An antibody Fv against a Rha family transcriptional regulator

The starting design is an antibody Fv that sits against a helix and the adjoining loops of its target, a Rha family transcriptional regulator. All structures here are modeled, and every effect on binding is a prediction drawn from them, not a measurement.

Target sequence: MAVRKQRITPLGWKIKRRLAELEMTHKEFCEQHKIPLSRLSEIISGTRQNRKYRDKILRELEIEEEGQPHAEQVQHVG

Starting design: VH: QVQLQESGPGLVKPSQTLSLTCSFSGFSLTTSWVIVGWIRQPSGKGLEWLAHIDWDGDKAYNPSLKSRLTISKDTSKNQVSLKITSVTAADTAVYFCARMDLYTFAFVSWGQGTLVTVSS VL: DIQMTQSTSSLSASVGDRVTITCRASQSIGKYLNWYQQKPGKAVKLLIYWASKLESGVPSRFSGSGSGTDYTLTISSLQQEDFATYFCQQSYSPLLTFGQGTKLEIK

Structure prediction before any mutation:
Amino acid sequence: MAVRKQRITPLGWKIKRRLAELEMTHKEFCEQHKIPLSRLSEIISGTRQNRKYRDKILRELEIEEEGQPHAEQVQHVG
Amino acid sequence: QVQLQESGPGLVKPSQTLSLTCSFSGFSLTTSWVIVGWIRQPSGKGLEWLAHIDWDGDKAYNPSLKSRLTISKDTSKNQVSLKITSVTAADTAVYFCARMDLYTFAFVSWGQGTLVTVSS
Amino acid sequence: DIQMTQSTSSLSASVGDRVTITCRASQSIGKYLNWYQQKPGKAVKLLIYWASKLESGVPSRFSGSGSGTDYTLTISSLQQEDFATYFCQQSYSPLLTFGQGTKLEIK
């Protein structure tokens, strides 16, 4: 059985950058936001994509999806 | 305080597998903020990224070398290894390992490099 | 993948000169552009990350600028120790790429 190569997708790379900016591990982020760690790992590697968790991760990390040109910005009042 | 050192065979014959080891100190691949990568430089040419591996074991490979590359780690030994199969003269280069800081996303620390020559 | 182009392969300059080295990306890479310095017999050294931020210990005569696809490294007053080869590199993609390098030589 051949060893399969894992790959970091472009989205996964963005996720890693955002987590580093927040100084959070994958485990800390998942615990804080009630996301199964396996779902985060799958989204980073692009192997399986649960839309519910994908959308939640992108929202919590403030990541806009590639190719979405004109989303209206909503600012939170501090 | 961060140090990386490459070790390799020096001379490899065509069609053989090139094996390289990066031994490092001053950091550990158990943190979530560290990636170790391999970069090579043929004589008189530029830098070419080959592969990187992070603390979770997630990997990325230069697509131009396709399936010839395998990166792996041994966190207990503070080592990262790279194998390149089916080498040719085009694989003659100085090979560097380097640590990427996930805050800057830049290679902040580099080894001195090790020369590998592929010759019949 | 993302190609990085340094159109000038070598430059000649004198101590005290202002030197600019350029780098172009094949697509927009935002701030994820790094600059490195390489001297023979020495480890490669990070100079600039995030297009414009100086790495700790890098002299202030070095500066970086640019966004989108066009980036520059500037040395405001060239010193003897600055003769080296300079590489840009993008980290926007997990598939990392370097420019071809620009060798800065003494005139």

Numbering runs sequentially along each chain, not by an antibody scheme. Target W13 lies between the two antibody domains, surrounded by heavy-chain I35, H52, M100 and F105 and light-chain P94. Heavy-chain F105 also stretches along target K16, R17 and A20. In CDR-H2, D54 forms a salt bridge with target K16, W55 rests on target H26, and K59 pairs backbone to backbone with target I8. The backbones of light-chain S91 and Y92 hydrogen-bond to target W13 and R17, respectively. Each step is made on the best design so far and compared with it.

1. Swapping heavy-chain W to F at position 33 leaves the ranking about the same. The tryptophan in CDR-H1 has no consistent partner, whereas the smaller ring lies against target T25, and heavy-chain K59 adds a backbone hydrogen bond to target Q6. These contacts apparently add little, and the swap is not kept.

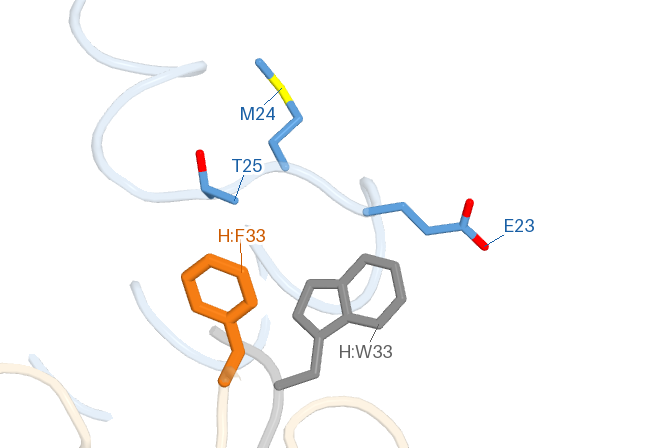
Heavy-chain W to F at position 33 near target E23, M24 and T25, with the old side chain gray, the new one orange and target residues blue. Only one of the repeated predictions is pictured each time, with dashes for its possible hydrogen bonds; some don't hold up in repeat predictions, and the text doesn't count them.

2. Heavy-chain Y to A at position 61 and M to E at position 100, with light-chain L to I at position 96, rank worse. The variant cannot be placed reliably, so its contacts are unknown. M100 had packed against target W13, and a carboxylate beside that ring may be costly to bury, but the swaps are not separated.

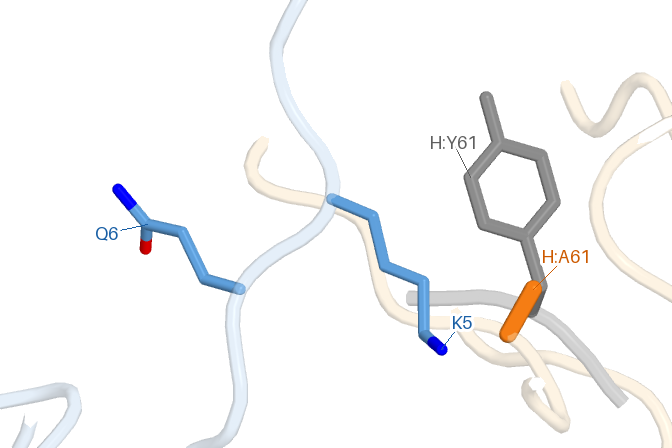
Heavy-chain Y to A at position 61, with target K5 and Q6.

3. Light-chain Y to W at position 32 and P to I at position 94 give a predicted loss. Y32 had leaned on target R17, and P94 on target P10 and W13. Both replacements are bulkier, but with no dependable model of the complex, this step cannot show which matters.

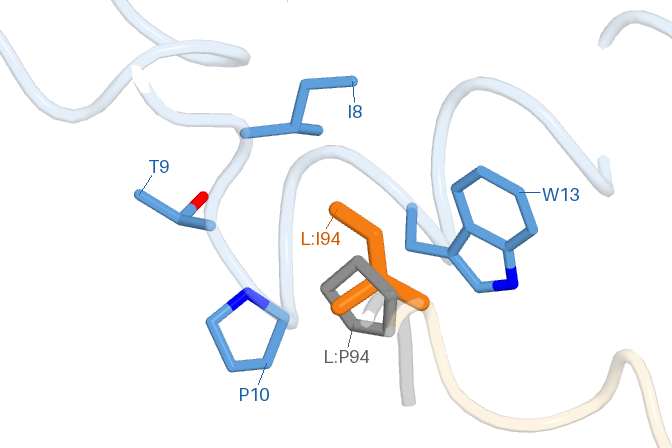
Light-chain P to I at position 94, with target I8, T9, P10 and W13.

4. With heavy-chain S to T at position 32, predicted affinity is essentially unchanged. The serine has no regular contact, and the threonine only grazes target T25. Heavy-chain W33 settles against target A20 and M24, and heavy-chain D58 against target K16, to no clear advantage.

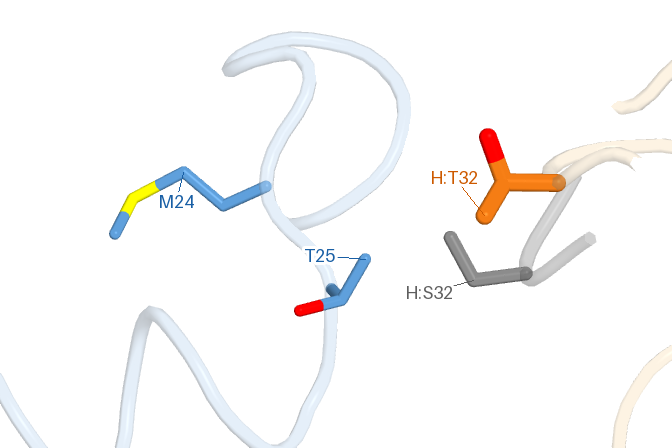
Heavy-chain S to T at position 32, beside target M24 and T25.

5. Light-chain P to I at position 94, now alone, ranks lower. Again no convincing pose emerges, so this swap could by itself account for the loss in step 3. Proline's compact ring probably fits against target P10 and W13 while holding CDR-L3 in shape.

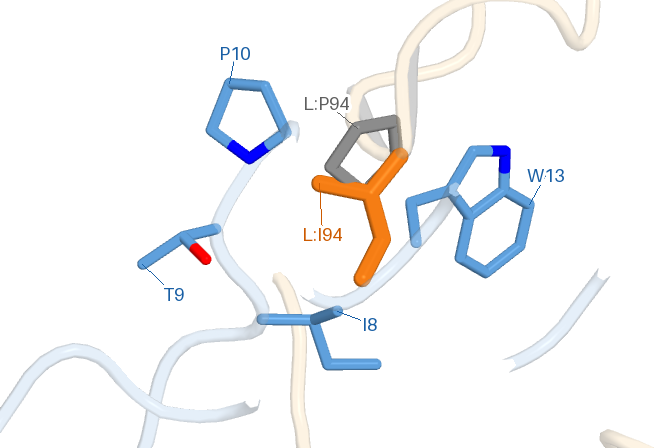
Light-chain P to I at position 94, laid onto the earlier design's pose beside target I8, P10 and W13.

6. Heavy-chain S to T at position 32 plus light-chain S to V at position 93 comes out behind in the prediction. S93 had only brushed target W13, and the variant's placement is uncertain. Since the threonine was neutral alone, suspicion falls on the valine or the pairing; a β-branched residue might distort the loop next to P94.

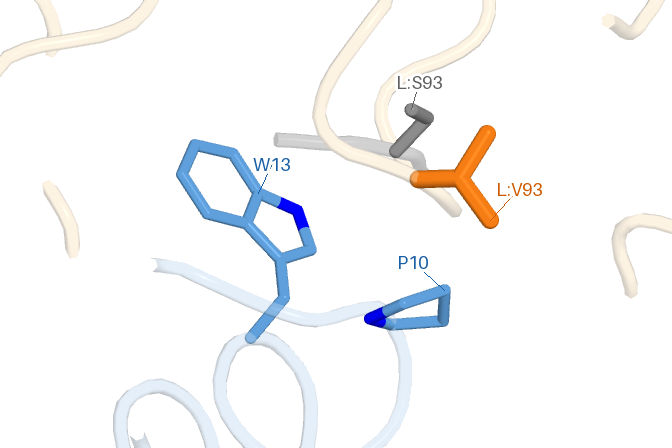
Light-chain S to V at position 93, with target P10 and W13.

7. Heavy-chain W to F at position 33 and G to D at position 57 make no real difference to the ranking. F33 again finds target T25, while the aspartate, like the glycine, hardly reaches target Q6. The start is still the best design so far.

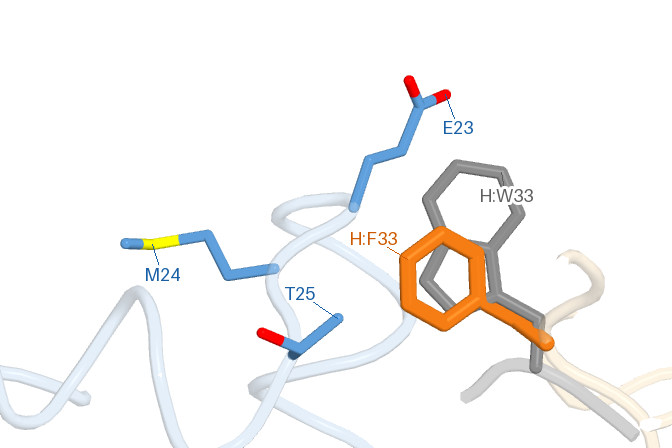
Heavy-chain W to F at position 33, beside target E23, M24 and T25.

8. Heavy-chain D to Y at position 56 and K to I at position 59 give a predicted gain. Where D56 skimmed target H26, the tyrosine lies against it and hydrogen-bonds to its backbone, while heavy-chain W55 loses its contact there. I59 keeps the backbone pairing with target I8, and isoleucine's preference for extended structure may steady it. Heavy-chain W33 and D58 also pick up target M24 and K16, respectively. Either swap could be responsible, and both are carried forward.

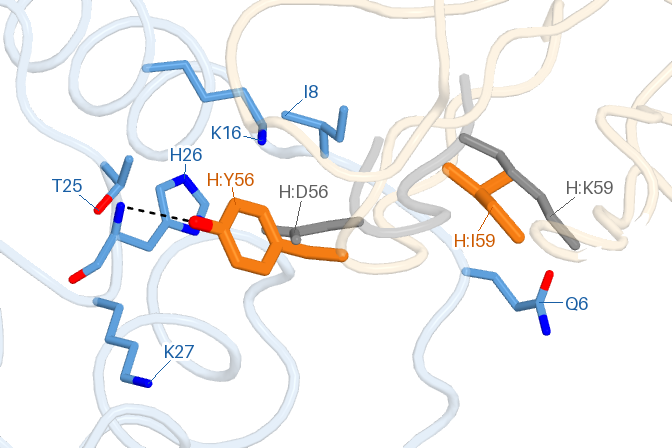
Heavy-chain K to I at position 59 and D to Y at position 56, with target Q6, I8, K16 and H26.

9. Predicted affinity after heavy-chain D to M at position 58, with light-chain S to V at position 93 and L to M at position 96, is lower. M58 touches target Q6, I8 and S45 but cannot keep the aspartate's salt bridge with target K16. M96 presses more closely on target W13, and V93 stays marginal. The Fv moves, gaining light-chain contacts with target E21 while light-chain P94 leaves target P10. The lost charge pair is a plausible cause, though not isolated.

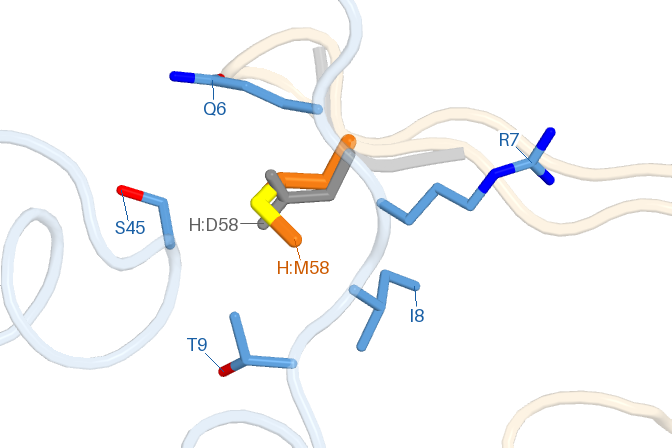
Heavy-chain D to M at position 58, with the old binder laid onto the new pose near target Q6, I8 and S45.

10. Light-chain L to F at position 96 ranks far worse. The leucine only just reaches target W13, and the phenylalanine variant yields no trustworthy pose. A light contact need not mean spare room: a rigid ring probably crowds target W13 or the antibody residues around it.

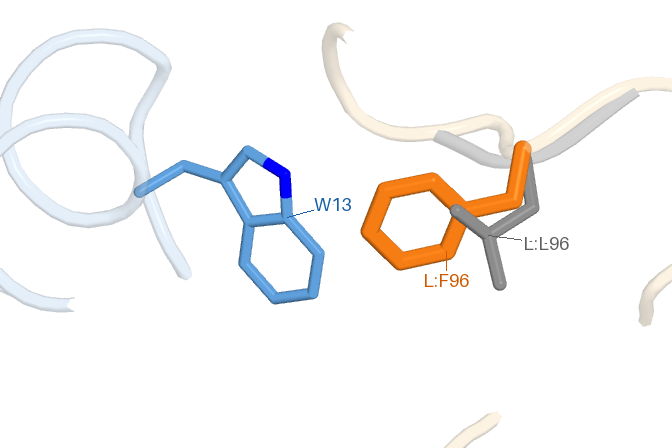
Light-chain L to F at position 96, laid onto the earlier design's pose next to target W13.

11. Light-chain Y to W at position 92 brings a predicted loss. The tryptophan retains the backbone hydrogen bond to target R17, adds one to target W13 and lies against the arginine. However, the Fv shifts, and heavy-chain Y56 and D58 lose their packing on target H26 and K16, respectively. The local gains seem to be paid for across the interface.

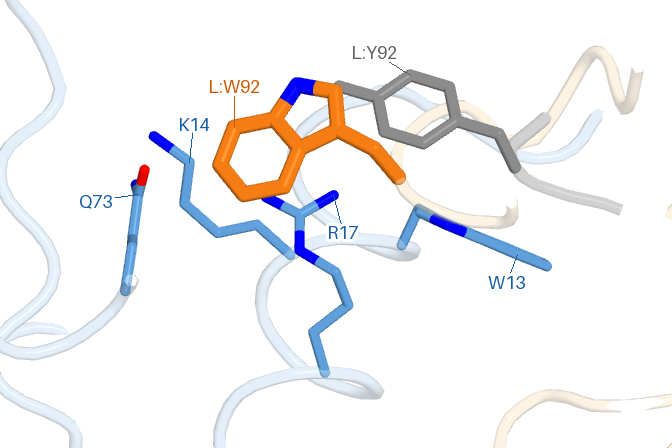
Light-chain Y to W at position 92, with target W13, K14 and R17.

12. Heavy-chain S to H at position 32 and F to Y at position 105, with light-chain P to V at position 94, rank lower. In an altered pose, H32 meets target T25. Y105 hydrogen-bonds to the backbone of target R17 but gives up the phenylalanine's packing on target W13 and K16, and V94 lacks the proline's contact with target P10. Thinner packing along the helix may explain the result, though no one swap can be blamed.

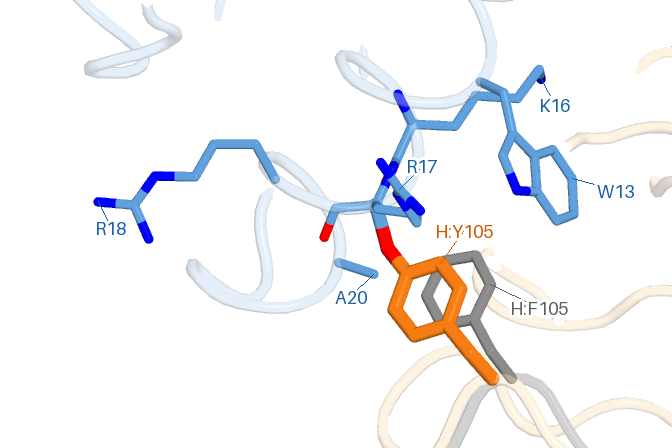
Heavy-chain F to Y at position 105, with target W13, K16, R17 and A20.

13. Heavy-chain S to E at position 32 and I to V at position 35, with light-chain S to D at position 93, come out level. E32 loses a faint contact with target T25, the shorter V35 falls away from target W13, and D93 only skirts target P10 and W13. The combination is tolerated but not kept.

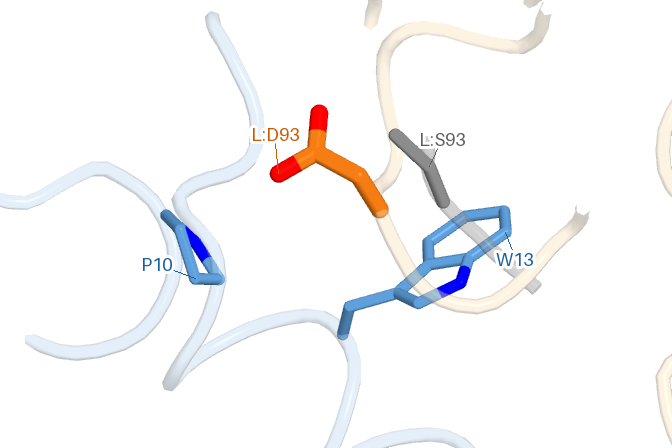
Light-chain S to D at position 93, beside target P10 and W13.

14. Heavy-chain Y to R at position 103 ranks better. The tyrosine in CDR-H3 has no stable contact and the arginine merely grazes target A20, so direct contacts do not explain the result. A positive charge may suit this end of the helix, near acidic target E21 and E23. R103 joins the best design so far.

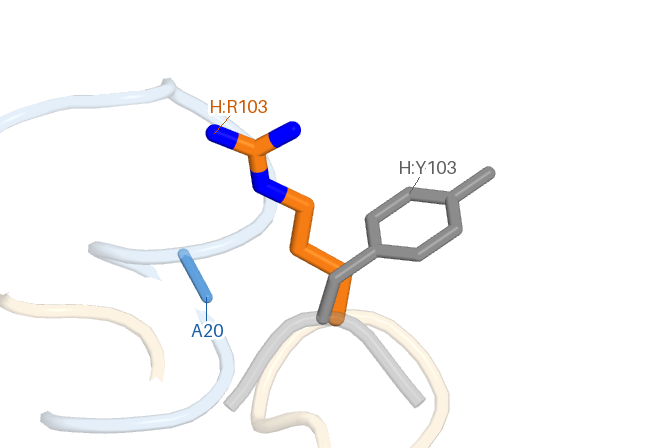
Heavy-chain Y to R at position 103, next to target A20.

15. Heavy-chain S to D at position 32 leaves predicted affinity about where it was. The aspartate turns a glancing contact with target T25 into packing on T25 and H26, plus a hydrogen bond to the H26 backbone. The cost of stripping water from the carboxylate may cancel the benefit, and serine stays.

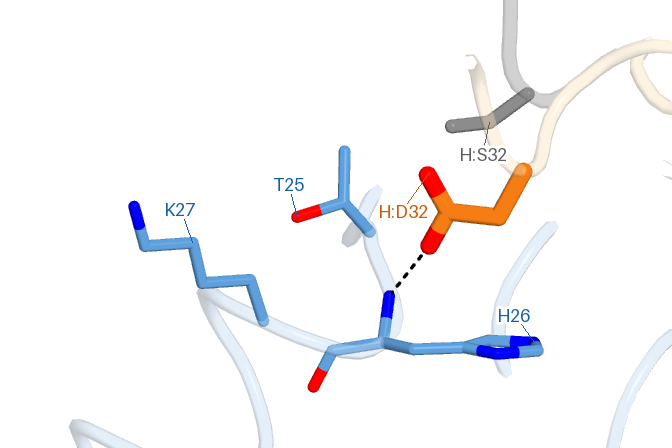
Heavy-chain S to D at position 32, with target T25, H26 and K27.

16. Heavy-chain Y to D at position 56 and F to G at position 105, with light-chain S to N at position 93, come out far ahead in the prediction. Position 56, back to its starting aspartate, leaves target H26 for a salt bridge with target K16. Glycine gives up the phenylalanine's contacts, but heavy-chain L102 now packs against target W13 and K16, and heavy-chain W55 also closes on that lysine. N93, like the serine, scarcely meets target W13. Removing the ring may let the loops settle differently around the helix, which would explain why D56 makes a bridge it lacked at the start. The individual contributions are unresolved, and all three swaps are carried forward.

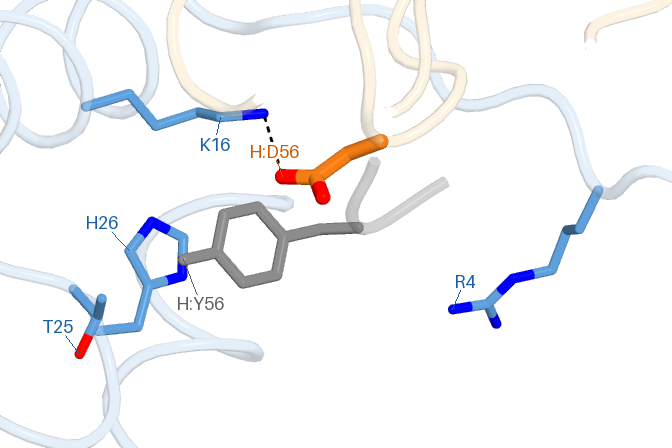
Heavy-chain Y to D at position 56, with target R4, K16, T25 and H26.

17. Heavy-chain W to F at position 33 and F to Y at position 107 rank about the same as the best design so far. F33 keeps the tryptophan's contacts with target A20 and E23 and adds M24, while neither ring at 107 engages the target consistently. Neither swap is retained.

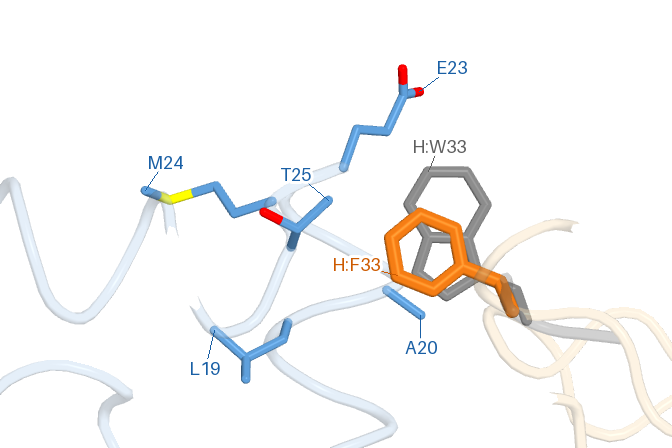
Heavy-chain W to F at position 33, with target L19, A20, E23 and M24.

18. Heavy-chain W to F at position 33 with I to V at position 35 gives neither a predicted gain nor a loss. F33 extends its packing to target L19 and M24, but V35 no longer reaches target W13. Heavy-chain R103 trades its salt bridge with target E23 for packing on E21, and light-chain Y92 loses its packing on target K14. These changes may offset one another, and the swaps are left behind.

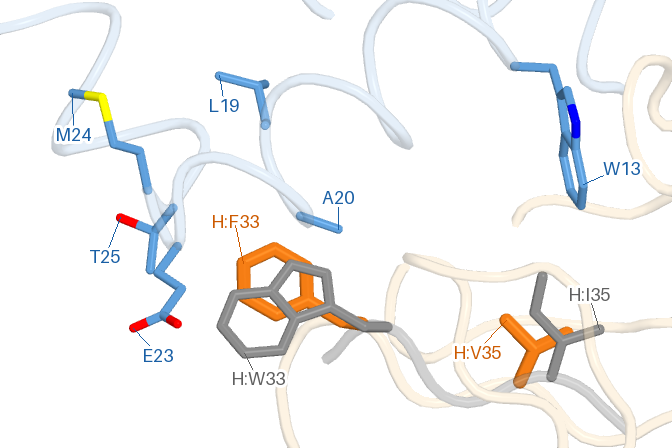
Heavy-chain W to F at position 33 and I to V at position 35, with target W13, L19, A20, E23 and M24.

The best design overall comes from step 16 and ranks far higher than the start. It differs by heavy-chain I59, R103 and G105 and light-chain N93, and its interface is modeled with confidence.

Final design: VH: QVQLQESGPGLVKPSQTLSLTCSFSGFSLTTSWVIVGWIRQPSGKGLEWLAHIDWDGDIAYNPSLKSRLTISKDTSKNQVSLKITSVTAADTAVYFCARMDLRTGAFVSWGQGTLVTVSS VL: DIQMTQSTSSLSASVGDRVTITCRASQSIGKYLNWYQQKPGKAVKLLIYWASKLESGVPSRFSGSGSGTDYTLTISSLQQEDFATYFCQQSYNPLLTFGQGTKLEIK

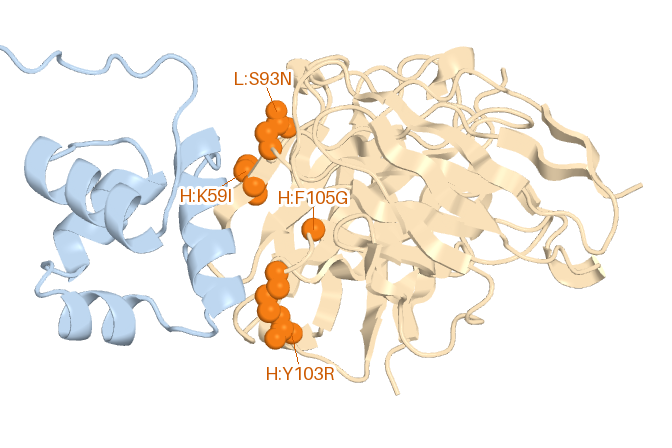
The whole final complex, with the target pale blue, the binder pale orange and the side chains that differ from the start as orange spheres.

For this target, the predictions favor a snug, largely nonpolar enclosure for W13, built from heavy-chain I35, H52 and L102 and light-chain P94, beside an acidic cluster for target K16, supplied by heavy-chain D54, D56 and D58. The top-ranked arrangement has glycine at heavy-chain 105 and isoleucine at heavy-chain 59, whose backbone pairs with target Q6 and I8, although both arrived alongside other swaps. Farther along the helix, the backbones of light-chain S91 and Y92 hold target R17, and basic residues meet the acidic patch: light-chain K31 pairs with target E21, and heavy-chain R103, a predicted gain by itself, with target E23.

The predictions disfavor extra bulk in CDR-L3, particularly phenylalanine at light-chain 96, but also isoleucine at 94 and tryptophan at 92. Less certainly, because they appear only in combinations, they argue against valine at light-chain 93, an acid at heavy-chain 100 and removing the acid at heavy-chain 58. Either tryptophan or phenylalanine serves at heavy-chain 33, and small polar residues are about equivalent at heavy-chain 32, where extra contacts bring no predicted gain.